The target, a tail fiber protein, has the sequence: MRGVSATALDVAASITATGNGAAVNVGDYQGIALLVLNAGATNAGTDTIKLQHSADGSTGWTDVPGGAFAAVGTAASEQSLMINADRLLKFVRVVDTLAGGATSVVRSVHLVGRKQYS

The starting binder, an antibody Fv with heavy and light variable domains, has the sequence: VH: EVQLVQSGAEVKKPGESLKISCKGSGYTFTDYLIGWVRQMPGKGLEWMGDIAPETGLITYSEKFKVQVTISADKSISTAYLQWSSLKASDTAMYYCARVLLFSGQTIDFYLDYWGQGTLVTVSS VL: DIVMTQTPLSLSVTPGQPASISCRSSQSLEELPGITFLHWYLQKPGQSPQLLIYKVSNRASGVPDRFSGSGSGTDFTLKISRVEAEDVGVYYCSQFYDFRFTFGQGTKVEIK

Computed backbone of the complex, before any changes:
């Protein structure tokens, strides 16, 4: 029996530097899916958050189409992006790019959608 | 502010085609689904299907998937419901509604704003 | 297909008295742990439907606290503690599961 599922792509984490999150297997998702961002305020400047995907979870990372959030600044931010999971490669990761003096922000990213059982 | 404005009432004959519209304003159209709901005269609400305008993906009710076509044009923030050949039994009020997917830190999936309805009358 | 069954289909109530509407689903509606997408809508005479209760028990903005929702699994209830004239209309339970919606048949509430 299918229903809506949620997978943490990165749990609530304190981000202190530009970098890449761990690979998360999302190969079972299909159709309409949401990327959900919850972020607190940065200490300064911005954090630009996007998703990349890869077939093997190690190499060949490219941007997920439609998977870039609006920059997070010195105010809390709650964002969602609608994507087509049929076009996701098996693994995704969160990519944070800090700019403008940003050295601290807490954020989480989830994928919400429908899983195929087979 | 958030508004869904539907095209006007239609009077048609059996066998004619029809395309009705639902234009969203006051929000980011591609962040939500648009659902279509039928209400036959004196009857209850029936969900027909919904569309994700950003992706073009559609979910149809099994009852309606061979009877209507749902589509959207995100460049003009508009969703459509259309028939290739109307029947008298298609006489009904048709609503569009916005599906709220996410609010703050919670997942929602309910119809938060509704259009005014489009009355379709099909008679010979 | 998930079937939503409402009882009663019609209800005539003396103003100031309570009313209760039952909604039963053909299968459990809990899609995510602790989250059940069971909603209630009210369609007043001549109007579009409007959201009343979302996710079982949460009142939509502007809905008076005389309205309450409860239930779990397959059995859900909408209660009006004291019915007022403005509460007349048709009440629909609705579910969301696997990106599909289904409505109950509706319960018409009238003032005696």
């Amino acid at each position: 029996m299918r229903g809506v599922s949620a997978t943490a792509l990165d749990v609530a984490a304190s981000i202190t530097a530009t970098g890449n999150g761990a690979a998360v297997n999302v190969g079972d998702y299909q159709g309409i899916a949401l990327l959900v961002l919850n972020a607190g305020a940065t200490n300064a400047g911005t954090d630009t958050i996007k998703l990349q995907h890869s077939a093997d979870g190690s190499t060949g990372w490219t941007d997920v189409p439609g998977g870039a959030f609006a920059a997070v600044g010195t105010a809390a931010s709650e964002q969602s992006l609608m994507i087509n999971a049929d076009r996701l490669l098996k693994f995704v990761r969160v990519v944070d790019t800090l700019a403008g003096g940003a050295t601290s922000v807490v954020r989480s990213v989830h994928l919400v959608g429908r899983k195929q059982y087979s | 502010e958030v508004q869904l404005v539907q095209s006007g009432a239609e009077v048609k004959k059996p066998g004619e085609s029809l395309k009705i519209s639902c234009k969203g304003s006051g929000y980011t159209f591609t962040d939500y689904l648009i659902g279509w709901v039928r209400q036959m005269p004196g009857k209850g609400l029936e969900w027909m299907g919904d569309i994700a305008p950003e992706t073009g993906l559609i979910t149809y009710s099994e009852k309606f998937k061979v009877q209507v076509t749902i589509s959207a044009d995100k460049s003009i923030s508009t969703a459509y419901l259309q028939w290739s050949s109307l029947k008298a039994s298609d006489t009904a009020m048709y609503y569009c509604a916005r599906v709220l997917l996410f609010s703050g830190q919670t997942i929602d999936f309910y119809l938060d704003y509704w259009g005014q309805g489009t009355l379709v009358t099909v008679s010979s | 297909d998930i079937v939503m069954t409402q009882t009663p289909l019609s209800l005539s109530v003396t103003p100031g008295q309570p009313a209760s509407i039952s909604c039963r689903s053909s299968q459990s509606l809990e899609e995510l742990p602790g989250i059940t997408f069971l909603h209630w809508y009210l369609q007043k005479p001549g109007q579009s439907p409007q959201l009343l209760i979302y996710k079982v028990s949460n009142r939509a903005s502007g809905v008076p606290d005389r309205f309450s929702g409860s239930g779990s699994g397959t059995d859900f209830t909408l209660k009006i503690s004291r019915v007022e004239a403005e509460d007349v209309g048709v009440y629909y339970c609705s579910q969301f599961y696997d990106f599909r919606f289904t409505f109950g048949q509706g319960t018409k509430v009238e003032i005696k």

The site lies mainly on strands of the target, where nonpolar Ala6, Ile32, Leu34, Met82 and Val112 are accompanied by polar Asn38, Glu78, Ser80 and Asn84. Its loops supply Gly3, Val4, Gly31 and Arg114. Residues are numbered sequentially along each chain, not by an antibody convention.

Every structure and every effect on binding described here is computed, not measured. Each candidate is made from, and compared with, the best design so far, called the template. The first template is the starting binder, which cannot be placed reliably on the target.

The first candidate has glutamine in place of heavy Leu57 in CDR-H2 and glycine in place of heavy Leu101 in CDR-H3. Versus the template, it is predicted to bind worse. Both swaps give up nonpolar surface, but neither design has a dependable pose, so contacts cannot explain the decline.

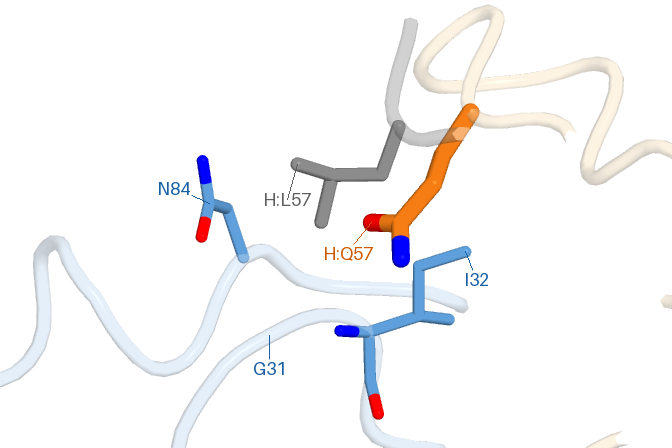
Glutamine in place of heavy Leu57, with the old side chain gray, the new one orange, and target Gly31, Ile32 and Asn84 blue. Only one of the repeated predictions is pictured each time, with dashes for its possible hydrogen bonds; the discussion ignores those that don't recur across predictions.

In the candidate with glycine in place of heavy Gln105 in CDR-H3 and phenylalanine in place of light Pro33 in CDR-L1, the modelled association is far stronger than in the template. A defined pose emerges: the backbone of heavy Gly105 hydrogen-bonds to target Asn38 and Glu78, while light Phe33 rests on target Ala6 and Val112. A small residue may let the heavy loop approach the polar patch, and an aromatic ring suits the nonpolar one, though their contributions cannot be separated. This candidate becomes the template.

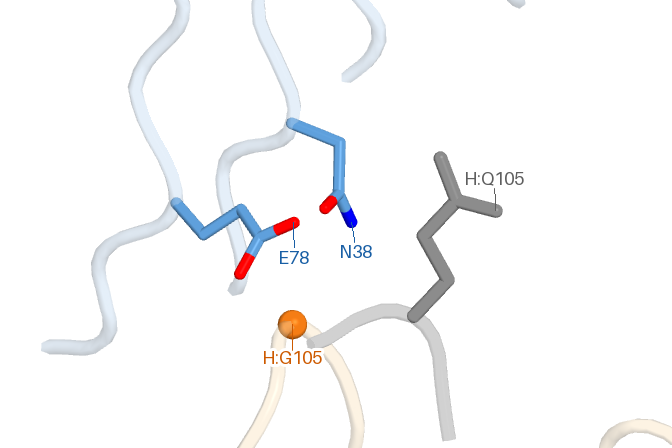
Glycine in place of heavy Gln105, with target Asn38 and Glu78.

With tryptophan in place of heavy Leu101 and glutamine in place of light Asp98 in CDR-L3, the predicted hold on the target loosens greatly. In the template, the leucine lies against target Leu34, and the aspartate forms a salt bridge with target Arg114. The candidate has no reliable pose, perhaps through added bulk, lost charge or both.

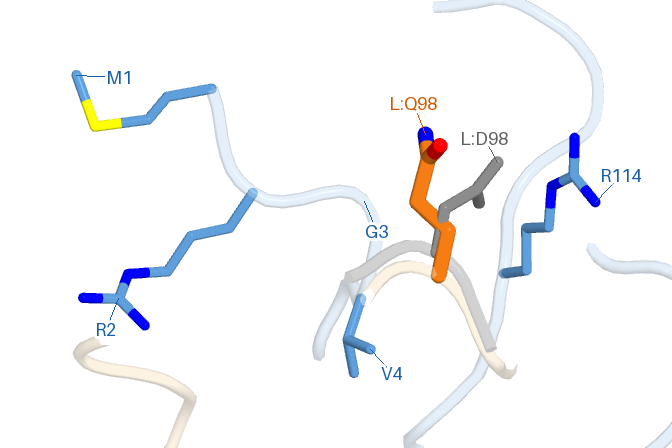
Glutamine in place of light Asp98, with target Arg2, Gly3 and Arg114.

The binder bearing phenylalanine in place of light Leu32 in CDR-L1 and methionine in place of light Phe99 in CDR-L3 is computed to stick far worse than the template. Light Leu32 covers target Val4, Ser5 and Ala6, while light Phe99 meets target Val4, Ile32, Gly113 and Arg114. After the swaps the placement is uncertain, suggesting that shape matters here as well as hydrophobicity.

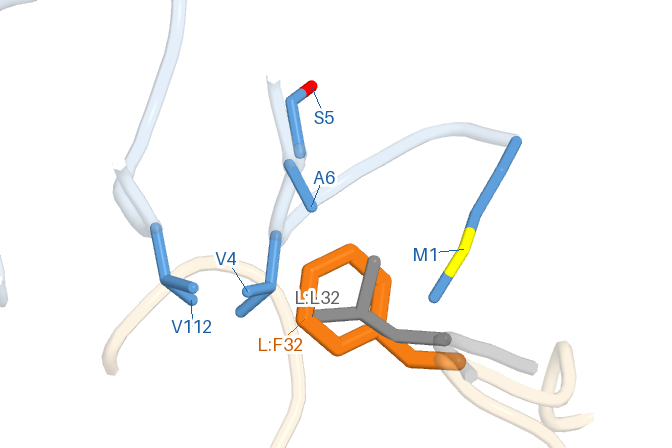
Phenylalanine in place of light Leu32, with target Val4, Ser5 and Ala6.

Given lysine in place of heavy Leu57 and serine in place of light Phe33, the candidate is expected to fall far short of the template in binding. The leucine sits against target Gly31, Ile32 and Asn84, and the ring against target Ala6 and Val112. No trustworthy pose remains, plausibly because a charged side chain and a small polar one cover these largely nonpolar patches poorly.

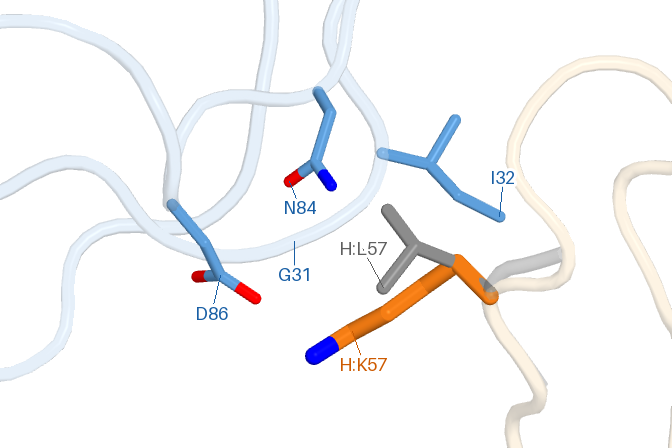
Lysine in place of heavy Leu57, laid onto the template's pose, with target Gly31, Ile32, Asn84 and Asp86.

A binder with leucine in place of heavy Asp31 in CDR-H1 and tryptophan in place of light Phe96 in CDR-L3 is a much weaker predicted hit than the template. The aspartate only grazes target Met82, whereas the phenylalanine presses on target Val4. The larger indole may crowd that contact, but the candidate cannot be positioned with confidence, and either swap could be responsible.

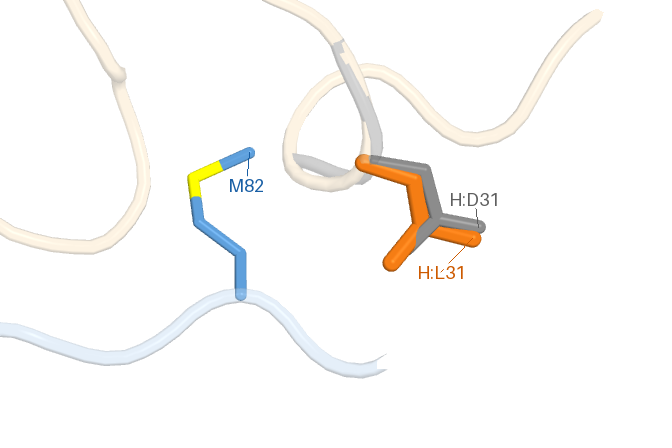
Leucine in place of heavy Asp31, laid onto the template's pose, with target Met82.

Versus the template, a candidate with methionine in place of light Asp98 and lysine in place of light Arg100, both in CDR-L3, is predicted to bind far worse. Methionine cannot reproduce the salt bridge to target Arg114, and lysine keeps the positive charge that light Arg100 holds near that same residue. Uncompensated repulsion may explain why no clear pose results.

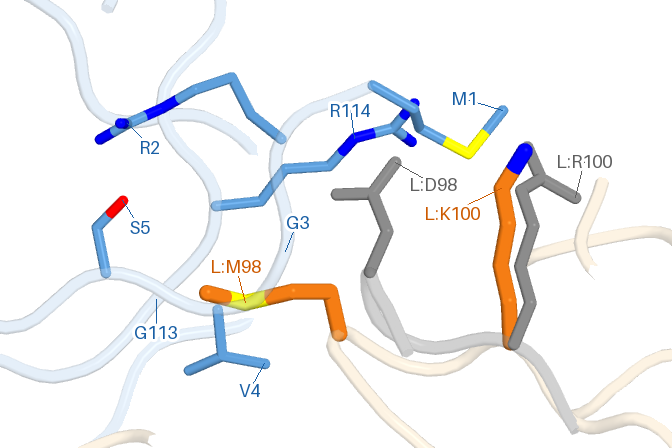
Methionine in place of light Asp98 and lysine in place of light Arg100, laid onto the template's pose, with target Arg2, Gly3 and Arg114.

In the candidate with glutamate in place of light Asp98 and leucine in place of light Phe99, the modelled association is much weaker than in the template. Charge and nonpolar character are preserved, yet the binding mode becomes unresolved. Glutamate may be too long for the bridge to target Arg114, or leucine too small to span target Val4 and Ile32 as the ring does.

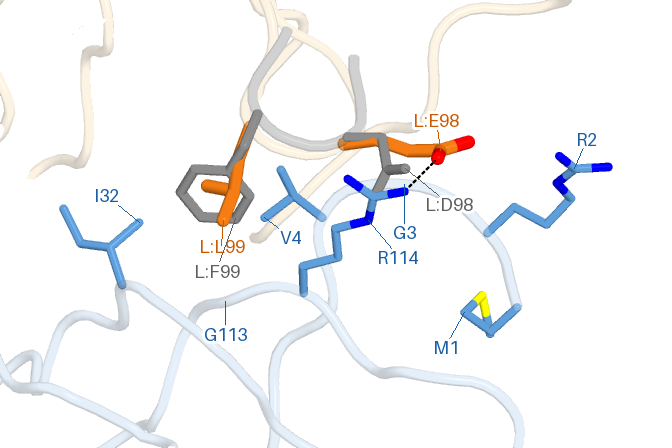
Leucine in place of light Phe99 and glutamate in place of light Asp98, with target Val4, Ile32 and Arg114.

With tyrosine in place of light Phe96 and leucine in place of light Phe99, the computed hold on the target loosens sharply. Both original rings touch target Val4, and the candidate lacks a credible placement. Leucine at light position 99 again accompanies a loss, although it is never tested alone, and the tyrosine hydroxyl may also be unwelcome beside a valine.

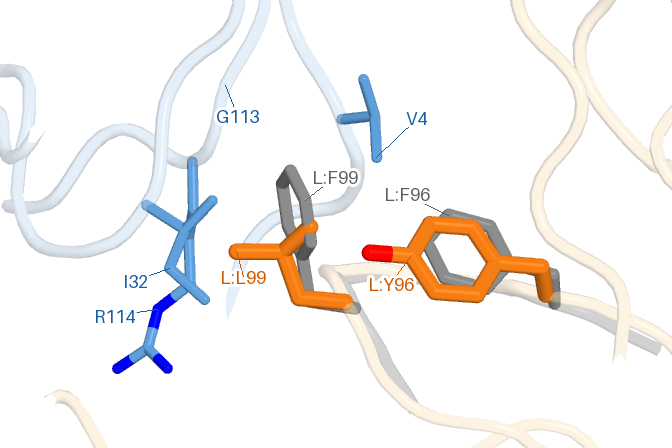
Leucine in place of light Phe99 and tyrosine in place of light Phe96, with target Val4, Ile32, Gly113 and Arg114.

The binder bearing isoleucine in place of heavy Leu33 in CDR-H1 and glutamine in place of light Asp98 is predicted to stick much less well than the template. Heavy Leu33 contacts target Ile32 and Met82, where branching nearer the backbone could spoil the fit. Glutamine again removes the charge that pairs with target Arg114. No reliable pose is available to distinguish these explanations.

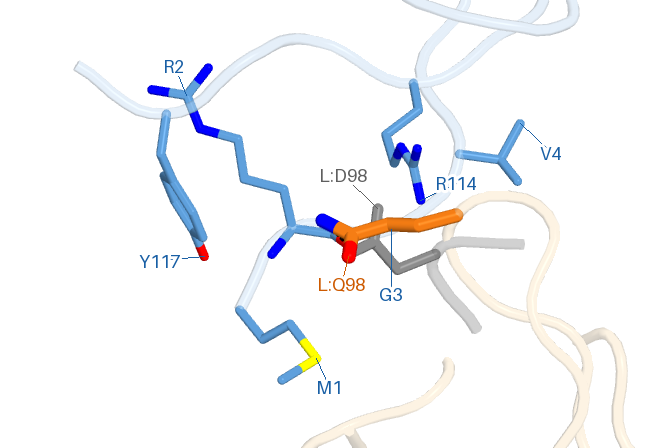
Glutamine in place of light Asp98, with target Arg2, Gly3, Arg114 and Tyr117.

Given serine in place of heavy Gly105 and serine in place of light Tyr97 in CDR-L3, the candidate is expected to surpass the template in binding by a wide margin. Where glycine bonded through its backbone, heavy Ser105 hydrogen-bonds to target Asn38 and leans on target Glu78. Light Ser97 makes no lasting contact, giving up the tyrosine's packing against target Met1, Arg2 and Gly3.

Elsewhere, heavy Gly104 gains a backbone-to-backbone hydrogen bond with target Ser80, and heavy Phe102 trades target Glu78 and Gln79 for Leu34. Heavy Leu101 reaches target Met82 as heavy Leu33 leaves it. CDR-H3 thus appears better seated on the strands, although either swap could permit this. Both pass into the new template.

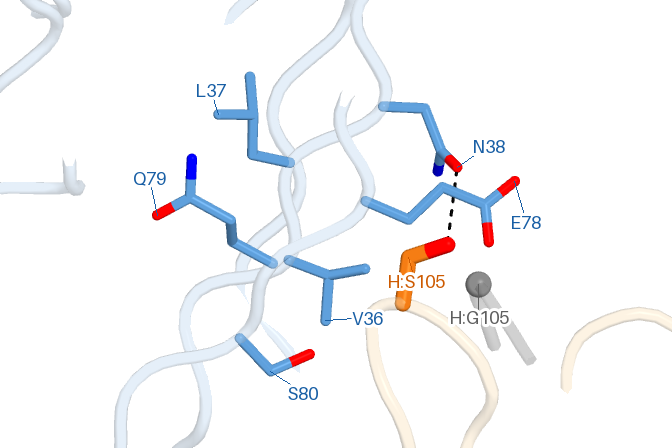
Serine in place of heavy Gly105, with target Asn38, Glu78, Gln79 and Ser80.

A binder with glycine in place of heavy Leu33 and methionine in place of light Phe33 is a far weaker computed hit than the template. Glycine removes the side chain that meets target Ile32, and flexible methionine replaces a ring now lying across target Ala6, His110 and Val112. Poorer packing at either site could account for the loss of a defined pose.

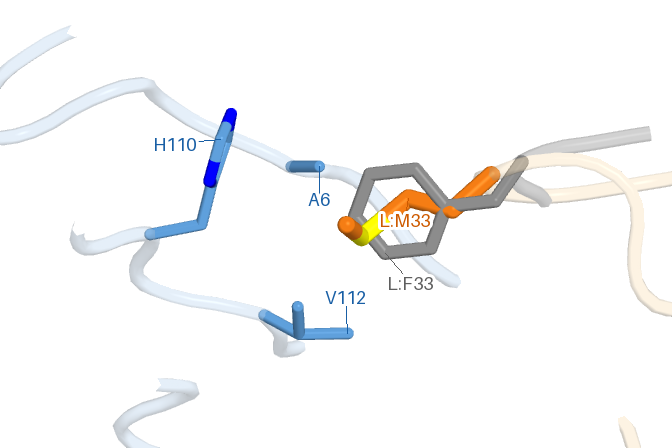
Methionine in place of light Phe33, with target Ala6, His110 and Val112.

Versus the template, a candidate with leucine in place of heavy Ile107 in CDR-H3 and glutamine in place of light Glu30 in CDR-L1 is predicted to bind better. The isoleucine only brushes target Leu34 and Val36, whereas the leucine settles against target Val112. Light Gln30 retains the glutamate's contact with target Gly3 and its hydrogen bond to the target Val4 backbone, and adds packing against that valine. Leucine's shape may fit better, and a neutral amide should cost less to bury than a carboxylate. Both swaps are kept in the template.

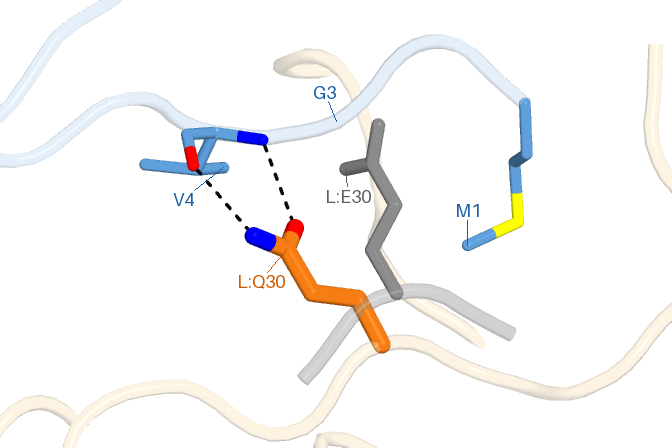
Glutamine in place of light Glu30, with target Met1, Gly3 and Val4.

In the candidate with leucine in place of heavy Ala52 in CDR-H2 and leucine in place of light Gln27 in CDR-L1, the modelled association is far weaker than in the template. Heavy position 52 touches target Ile32 and Met82 before and after, and light position 27 has no persistent target contact in either design. The contacts do not explain the loss, although crowding by heavy Leu52 is possible.

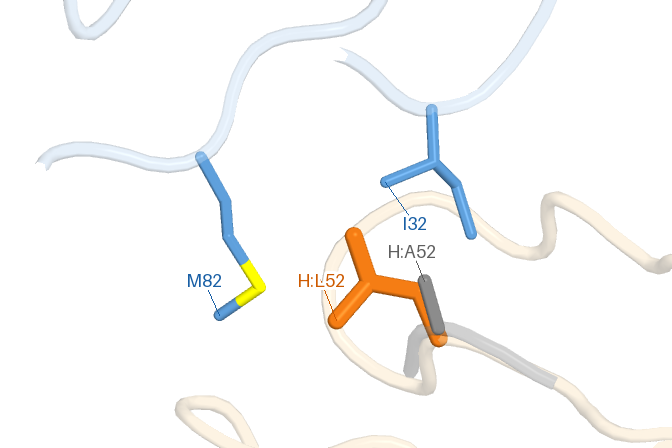
Leucine in place of heavy Ala52, with target Ile32 and Met82.

The best design overall carries serine in place of heavy Gln105, leucine in place of heavy Ile107, glutamine in place of light Glu30, phenylalanine in place of light Pro33 and serine in place of light Tyr97. It has a confidently modelled interface and is predicted to bind far better than the starting binder.

Its sequence is: VH: EVQLVQSGAEVKKPGESLKISCKGSGYTFTDYLIGWVRQMPGKGLEWMGDIAPETGLITYSEKFKVQVTISADKSISTAYLQWSSLKASDTAMYYCARVLLFSGSTLDFYLDYWGQGTLVTVSS VL: DIVMTQTPLSLSVTPGQPASISCRSSQSLQELFGITFLHWYLQKPGQSPQLLIYKVSNRASGVPDRFSGSGSGTDFTLKISRVEAEDVGVYYCSQFSDFRFTFGQGTKVEIK

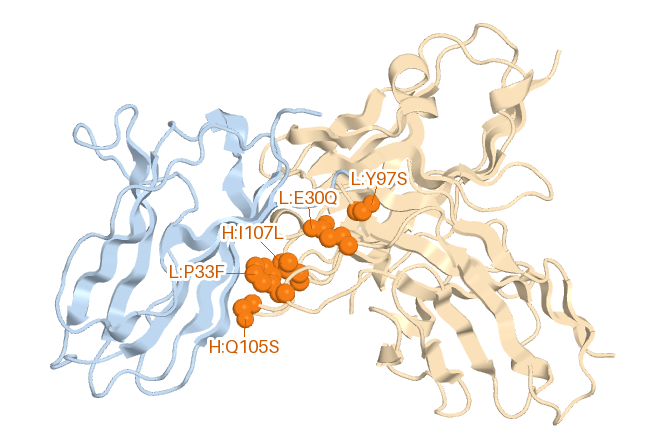
The whole final complex, with the target pale blue, the binder pale orange and side chains that differ from the start as orange spheres.

The predictions favor closely fitted nonpolar side chains over this site. Phenylalanines at light positions 33, 96 and 99, with light Leu32, cover target Val4, Ala6, Ile32 and Val112. Leucines at heavy positions 33, 57, 101 and 107, with heavy Ala52, Phe102 and Phe109, extend that cover across target Ile32, Leu34, Met82 and Val112. The favored polar partners are light Asp98 for target Arg114, light Gln30 for the target Val4 backbone, and small heavy Gly104 and Ser105 for target Ser80 and Asn38.

The predictions disfavor replacing light Asp98 or those light-chain rings, even conservatively, adding bulk at heavy positions 52 and 101 or light position 32, and making the contacting leucines polar or cutting them back to glycine. Because the swaps come in pairs, each single-position preference remains an inference.